# Fitting a minibinder to a cupin domain

The surface covered by this binder is a patchwork of short helices and loops on a cupin domain-containing protein from Alphaproteobacteria. It offers aromatic rings, several prolines and exposed backbone, with charged side chains nearby. The binder, 68 residues long, lays two helices across it.

Target sequence: MQVRRVVTGRDNAGKSVVVSDGPSPGEMVLRHTPGFVSSPQWKIEGAPELGSIDNKDPMETTGTMVMPAGGSSFWIITFPPDSVYMSSEWNPAMAGPELIEASPGIAERMEPDSPGMHQTPTVDYVTVVKGRLILELDDGRTVELNAGDTVVQQGTRHAWRNPGDQPATISVIMLGATV

Starting binder: SEDEKELRLLEKEETRALKWAKALLKRFARENGGASPELVAHYERNVRRVRRHFGEEKREVRRRMARR

Co-folded model of the target and the binder:
């Protein structure tokens, strides 16, 4: 799912205005994993500061979405059905580098022997926006999630699985945490 | 050099892609109650694709290094 991002800010008189309305500069529709859409919306490296009138867009700068303690990031991710990885057209040589580019900070933390499993030093607020997902935890534990369900990830090892035949979308806010 | 750094990156990416292909084989075999001939063929095709792709990329970098 491609995502409209509306960003508010202040004009030269300090009045509220829309300063950006469209896709995030960092949005990627993956070519080599069809149906996968990475839509990073915002990132803040530390305590957010208000009052600037230059309205810089942090998504114009590439880099990790896993922020240091006190920082945060906001992300919308669409997962295709897991069957995409069984397609005769799917090529991991092409898909791997693309996923790293689309998931900076997270892709590097994915376990090489357990695809999709990762752990970040963050507390994550997750909402299922559309479709159904399986949250996989340790020891084969799973949680089935439907649209409107929420998850608080307290820095735990997990993966998102989509065994159905429809795309699924989550909204994620990642809060950088001390460990 | 920059070309040597690129070769090292390509080696890392190849290793990651091979591991991903193997881990998907293991995961889907577990979910399906075993590795069907089709699943094994898919895995073997992916290994060939990975090795061909990164073999070509590394040869191109080496050609640039040889040209100065």
């Amino acid at each position: 799912m491609q995502v409209r991002r509306v960003v508010t800010g202040r004009d030269n008189a300090g009045k509220s205005v829309v300063v950006s309305d469209g896709p995030s500069p960092g949005e990627m529709v993956l070519r080599h994993t069809p149906g996968f859409v990475s839509s990073p919306q915002w990132k803040i490296e530390g305590a957010p500061e208000l009052g600037s009138i230059d309205n810089k867009d942090p998504m114009e700068t590439t880099g990790t979405m896993v922020m240091p303690a006190g920082g945060s990031s906001f992300w919308i991710i669409t997962f295709p059905p897991d069957s995409v990885y069984m397609s005769s057209e799917w090529n991991p040589a092409m898909a791997g580098p693309e996923l790293i580019e689309a998931s900076p900070g997270i892709a590097e933390r994915m376990e090489p022997d357990s695809p999709g499993m990762h752990q970040t030093p963050t507390v994550d607020y997750v909402t299922v926006v559309k479709g159904r997902l399986i949250l996989e935890l340790d020891d084969g534990r799973t949680v089935e999630l439907n649209a409107g369900d929420t998850v608080v990830q307290q820095g735990t090892r997990h993966a998102w699985r989509n065994p159905g035949d429809q795309p699924a979308t989550i909204s994620v806010i990642m809060l950088g945490a001390t460990v | 050099s920059e070309d040597e750094k690129e070769l090292r990156l390509l080696e890392k990416e190849e290793t990651r892609a091979l591991k991903w292909a193997k881990a998907l084989l293991k995961r889907f075999a577990r979910e399906n109650g075993g590795a069907s001939p089709e699943l094994v063929a898919h895995y073997e095709r992916n290994v060939r694709r990975v090795r061909r792709h990164f073999g070509e990329e590394k040869r191109e970098v080496r050609r640039r290094m040889a040209r100065r």

All structures and outcomes here are computed predictions, and none has been tested in the laboratory. Each variant is compared with the reference, the best design so far, which is initially the starting binder. Mutations always refer to the binder, with positions 13 to 30 in its first helix and 39 to 54 in its second.

## L24K + F54Y

L24K + F54Y is expected to reduce affinity sharply. In the reference, binder L24 sits against target Y85, W90 and P115, while binder F54 rests on target A93. The variant has no reliable bound pose, so its contacts are unknown. A charge among those rings could be costly, though the new tyrosine hydroxyl may also contribute.

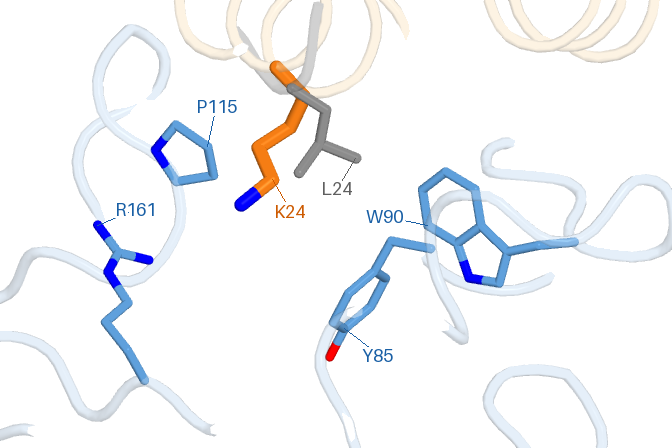
L24K overlaid on the reference pose near target Y85, W90, P115 and R161, with the old side chain gray, the new one orange and target residues blue. The close-ups each come from a single predicted structure, whose polar contacts are dashed; the discussion ignores those that don't recur across predictions.

## W20V + R27Y

W20V + R27Y gives a large predicted loss. Binder W20 normally spans target W90, A95, G96 and P115, and binder R27 forms a salt bridge with target D82. Valine is much smaller than tryptophan, and tyrosine lacks arginine's charge. Either could matter, but the complex is too uncertain to tell.

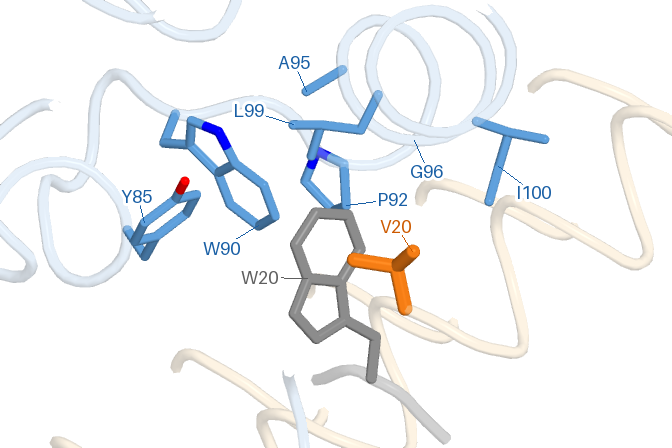
W20V with target residues including W90, A95 and G96.

## W20F + F28G

With W20F + F28G, the modelled interface deteriorates badly. The smaller ring at 20 keeps target W90 and P115 but loses A95 and G96. Glycine gives up the packing of binder F28 against target Y85 and M86, and binder L39 also leaves M86. Glycine's flexibility may additionally weaken the helix.

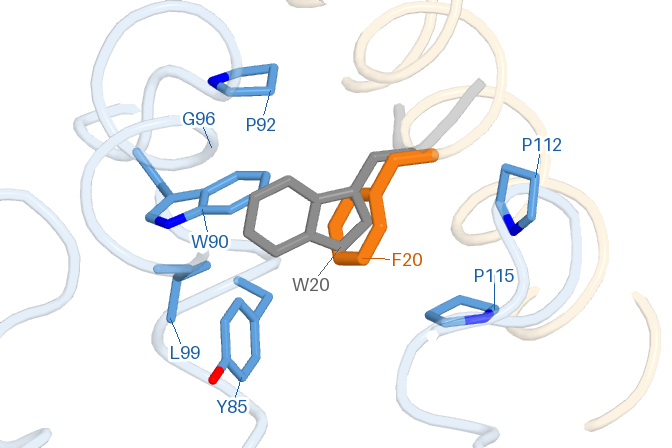
W20F with target residues including W90, G96 and P115.

## A23M + R49G

A23M + R49G scores far below the reference. Methionine touches target D113 and P115 as alanine did, but binder L24 loses P115, perhaps nudged away by its larger neighbor. Glycine at 49 forfeits arginine's hydrogen bonds to the backbone of target S88 and W90 and only grazes N91.

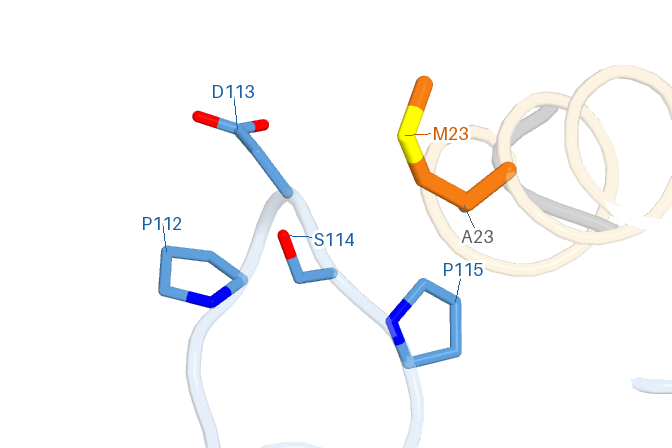
A23M beside target P112, D113, S114 and P115.

## A23P + V50A

Predicted affinity decreases steeply with A23P + V50A, and no dependable pose emerges. Proline lacks the backbone NH that a helix needs, so it may distort the segment facing target D113 and P115. Alanine also shortens the side chain that met target P92 and A93.

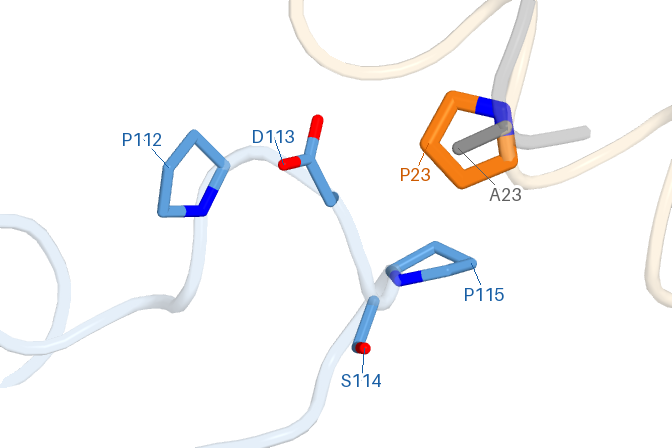
A23P beside target P112, D113, S114 and P115.

## R27V + F54W

R27V + F54W brings a predicted loss. Valine touches target P115 but abandons both the D82 salt bridge and the packing against R161. Tryptophan at 54 stays on target A93. Binder R30 gains a salt bridge with target E136, while binder L24 loses Y85 and V50 loses A93, so the new charge pair comes with thinner packing.

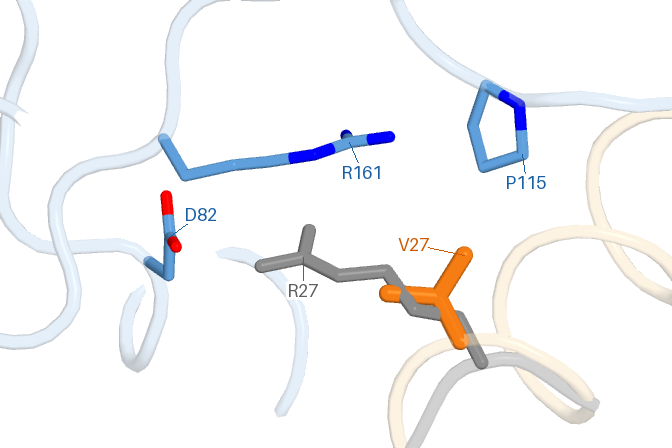
R27V near target D82, P115 and R161.

## L24Q + R49E

L24Q + R49E is expected to reduce affinity. Polar glutamine holds target W90 and P115 but lets go of Y85. Glutamate at 49 hydrogen bonds to target N91, replacing the bonds to the S88 and W90 backbone. That trade may be poor, since glutamate cannot donate hydrogen bonds to backbone carbonyls as arginine can.

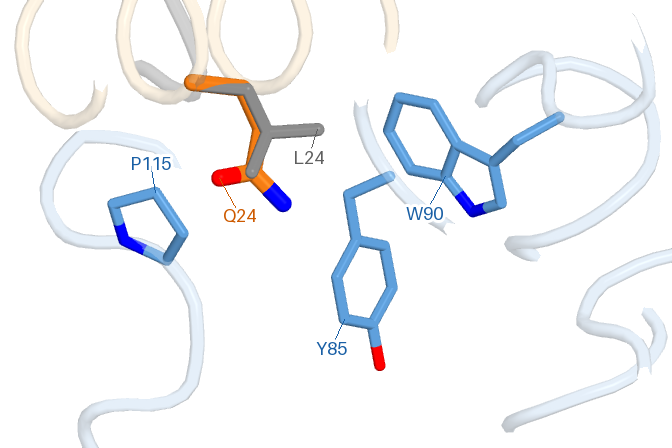
L24Q against target Y85, W90 and P115.

## E13P + A21L

The modelled interface deteriorates with E13P + A21L. Leucine reaches target W90 and P92, where alanine had no steady contact, while proline loses glutamate's faint touch on target P97. Binder R16 also loses target I100, and W20 loses G96. Either a helix bent by proline or crowding by leucine could explain those shifts.

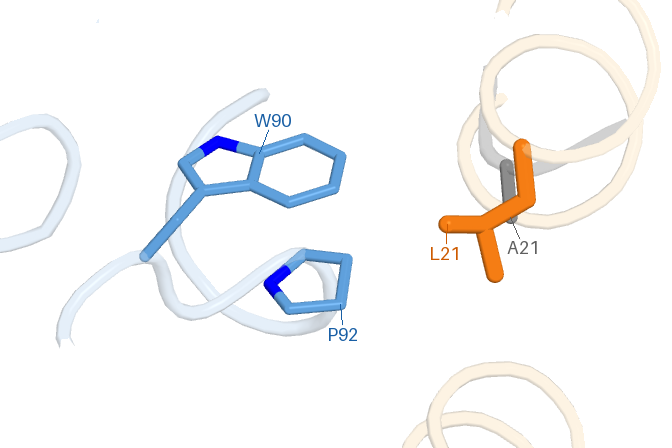
A21L beside target W90 and P92.

## A17L + H53W

A17L + H53W produces a large predicted loss. Alanine at 17 packed against target P92, whereas leucine only brushes P92, A93 and G96. Tryptophan at 53 keeps target A93 and adds M94, but binder F54 loses A93 and L24 loses Y85. The added bulk seems to rearrange the fit without tightening it.

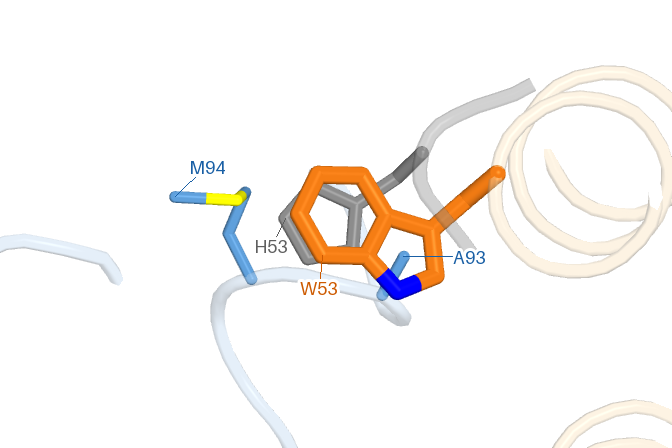
H53W next to target A93 and M94.

## W20F + F28K

W20F + F28K scores about level with the reference, which is retained. Phenylalanine again misses target A95 and G96, while lysine keeps M86 but not Y85. Binder L24 gains target M86 and loses P115, and binder R27 switches its salt bridge from target D82 to E136.

The contrast with W20F + F28G is useful because only position 28 differs. With F20 present, lysine fares much better than glycine, probably because it supports the helix and its long side chain can still pack.

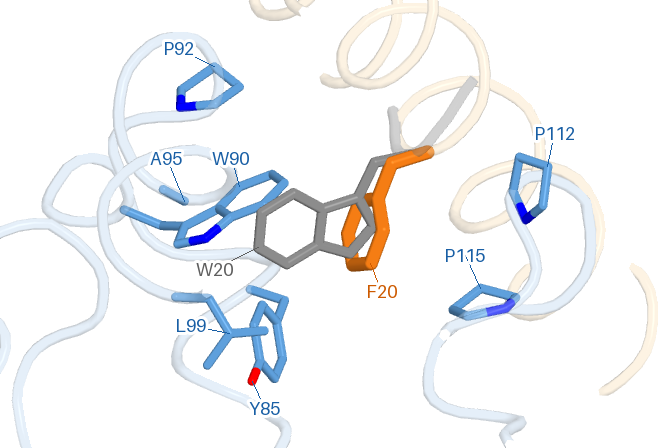
W20F with target residues including Y85, W90, A95 and P115.

## W20H + V50Y

Predicted affinity falls heavily with W20H + V50Y, and the binder cannot be placed with confidence. Histidine brings a smaller, more polar ring to the nonpolar patch around target W90. Tyrosine may be too large for the space valine occupied against target P92 and A93.

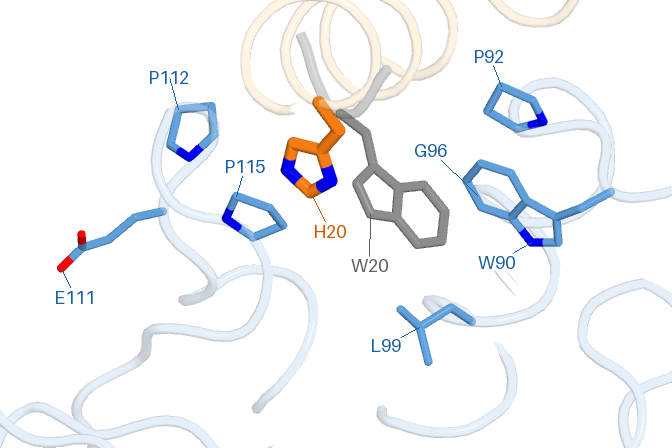
W20H overlaid on the reference pose near target W90, G96, L99 and P115.

## N46W + F54W

N46W + F54W scores far below the reference and yields no trustworthy pose. Binder N46 and F54 originally meet the adjacent target residues P92 and A93. Enlarging both, especially the compact asparagine, could hold the second helix away from the surface.

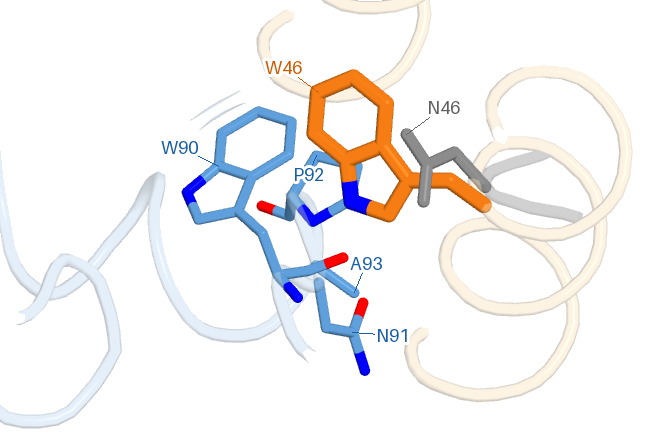
N46W overlaid on the reference pose near target W90, N91, P92 and A93.

## A23L + F54W

A23L + F54W is expected to reduce affinity greatly. Leucine adds target P112 to the D113 and P115 contacts, but binder L24 loses P115, just as it did alongside A23M. This repetition suggests that bulk at 23 displaces its neighbor. Tryptophan at 54 also leaves target A93 and only skims P97.

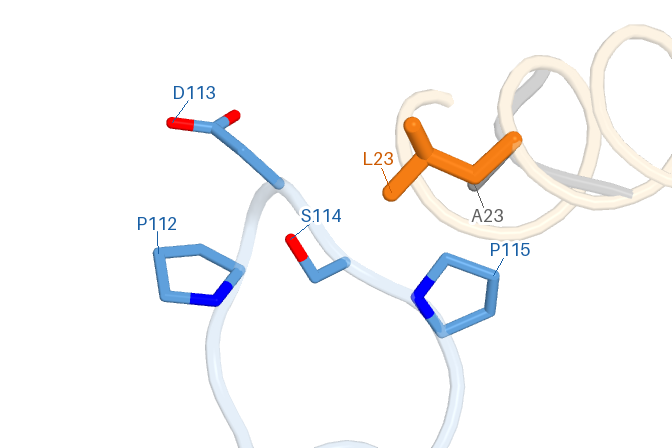
A23L beside target P112, D113, S114 and P115.

## L24P + R49L

L24P + R49L leads to a large predicted loss, with the bound arrangement unresolved. Proline may kink the first helix where leucine met target Y85, W90 and P115. Leucine at 49 has no side-chain donor to replace arginine's hydrogen bonds to the target backbone.

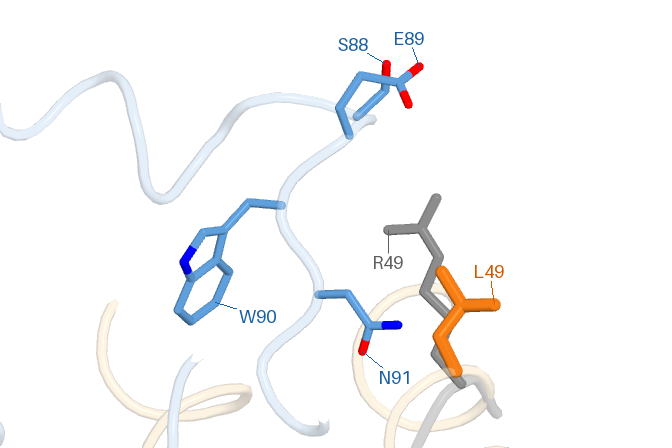
R49L overlaid on the reference pose near target S88, E89, W90 and N91.

## A17W + A23G

A17W + A23G gives a predicted gain and becomes the reference. Tryptophan trades alanine's contact with target P92 for G96, P97 and I100, a nonpolar stretch suited to a broad ring. Glycine only lightly touches target D113 and P115.

Elsewhere, binder W20 gains target P92, F28 gains D82 and N46 gains W90, although L24 loses Y85 and F54 loses A93. The ring may cover new surface while glycine lets the helix settle, but their contributions cannot be separated.

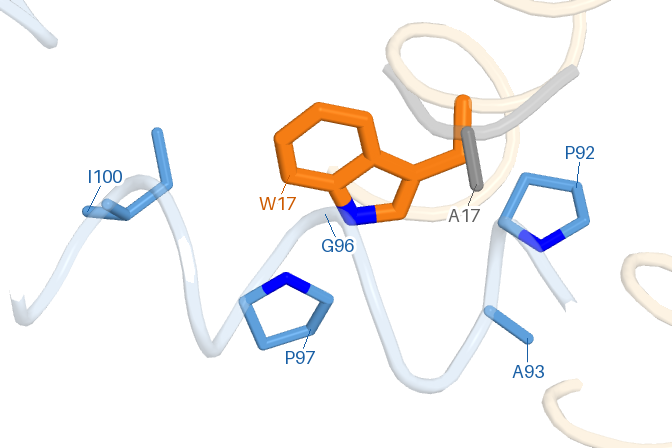
A17W with target P92, A93, G96, P97 and I100.

## G23S + L39F

G23S + L39F scores far below the new reference. Serine packs against target D113 and P115 and hydrogen bonds to the D113 backbone, while phenylalanine keeps leucine's contact with target M86. These contacts do not explain the loss, and they show that an added hydrogen bond is no guarantee of improvement.

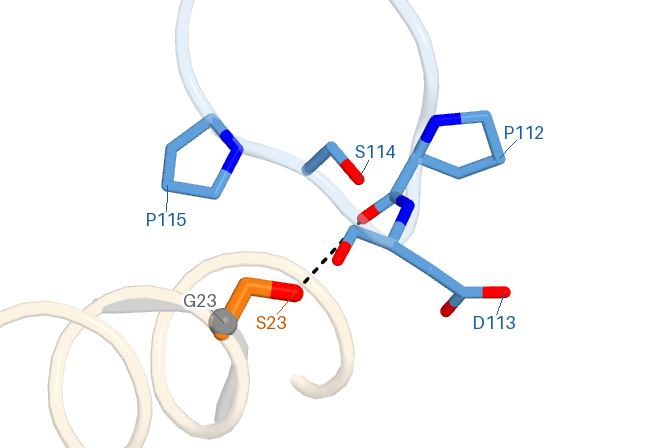
G23S beside target P112, D113, S114 and P115.

## R27F + R49K

Predicted affinity increases with R27F + R49K, and both mutations are kept. Phenylalanine gives up the salt bridge to target D82 but still packs against R161, without arginine's like charge. An aromatic face can suit a guanidinium group, although binder R30 now brings its own positive charge near R161.

Lysine preserves the hydrogen bonds to the target S88 and W90 backbone and the contact with N91. Binder L24 regains target Y85, while V50 loses A93. Neither mutation is tested alone, so the credit belongs to the pair.

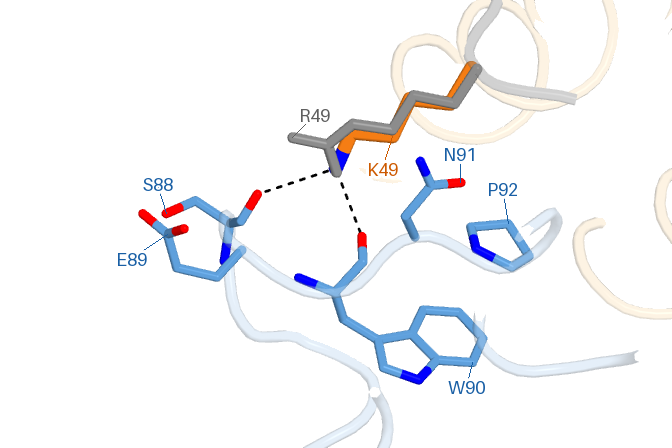
R49K beside target S88, E89, W90, N91 and P92.

## The resulting design

The best design carries A17W + A23G + R27F + R49K. Its modelled interface is confident, and it scores far above the starting binder.

Final binder: SEDEKELRLLEKEETRWLKWAKGLLKFFARENGGASPELVAHYERNVRKVRRHFGEEKREVRRRMARR

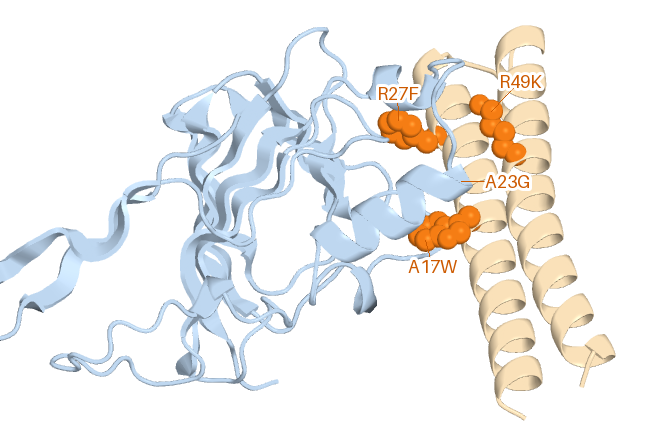
The final complex, with the target pale blue, the binder pale orange and side chains that differ from the start as orange spheres.

## What the predictions favor on this target

The predictions favor a nonpolar core on the binder's first helix. W17 covers target G96, P97 and I100, W20 spreads across W90, P92, A95, G96, L99 and P115, and L24 meets Y85, W90 and P115. Phenylalanine at 27 suits target R161, and F28 lies against D82, Y85 and M86. Position 23 appears to need minimal bulk, with glycine in the best design. At the edges, binder R16 hydrogen bonds to the target A107 backbone and R30 pairs with target E136.

On the second helix, the favored pattern is a long, positive donor at 49 for the target S88 and W90 backbone. Binder H42 bonds to the target Y85 backbone, L39 covers M86, and the moderately sized N46, V50 and H53 follow the surface around target P92 and A93.

Because every variant pairs mutations, the cautions are inferences. The predictions disfavor proline within the first helix, small or polar residues at 20, polar residues at 24, larger residues at 23, glycine at 28, loss of the donor at 49, and bulkier rings along the second helix.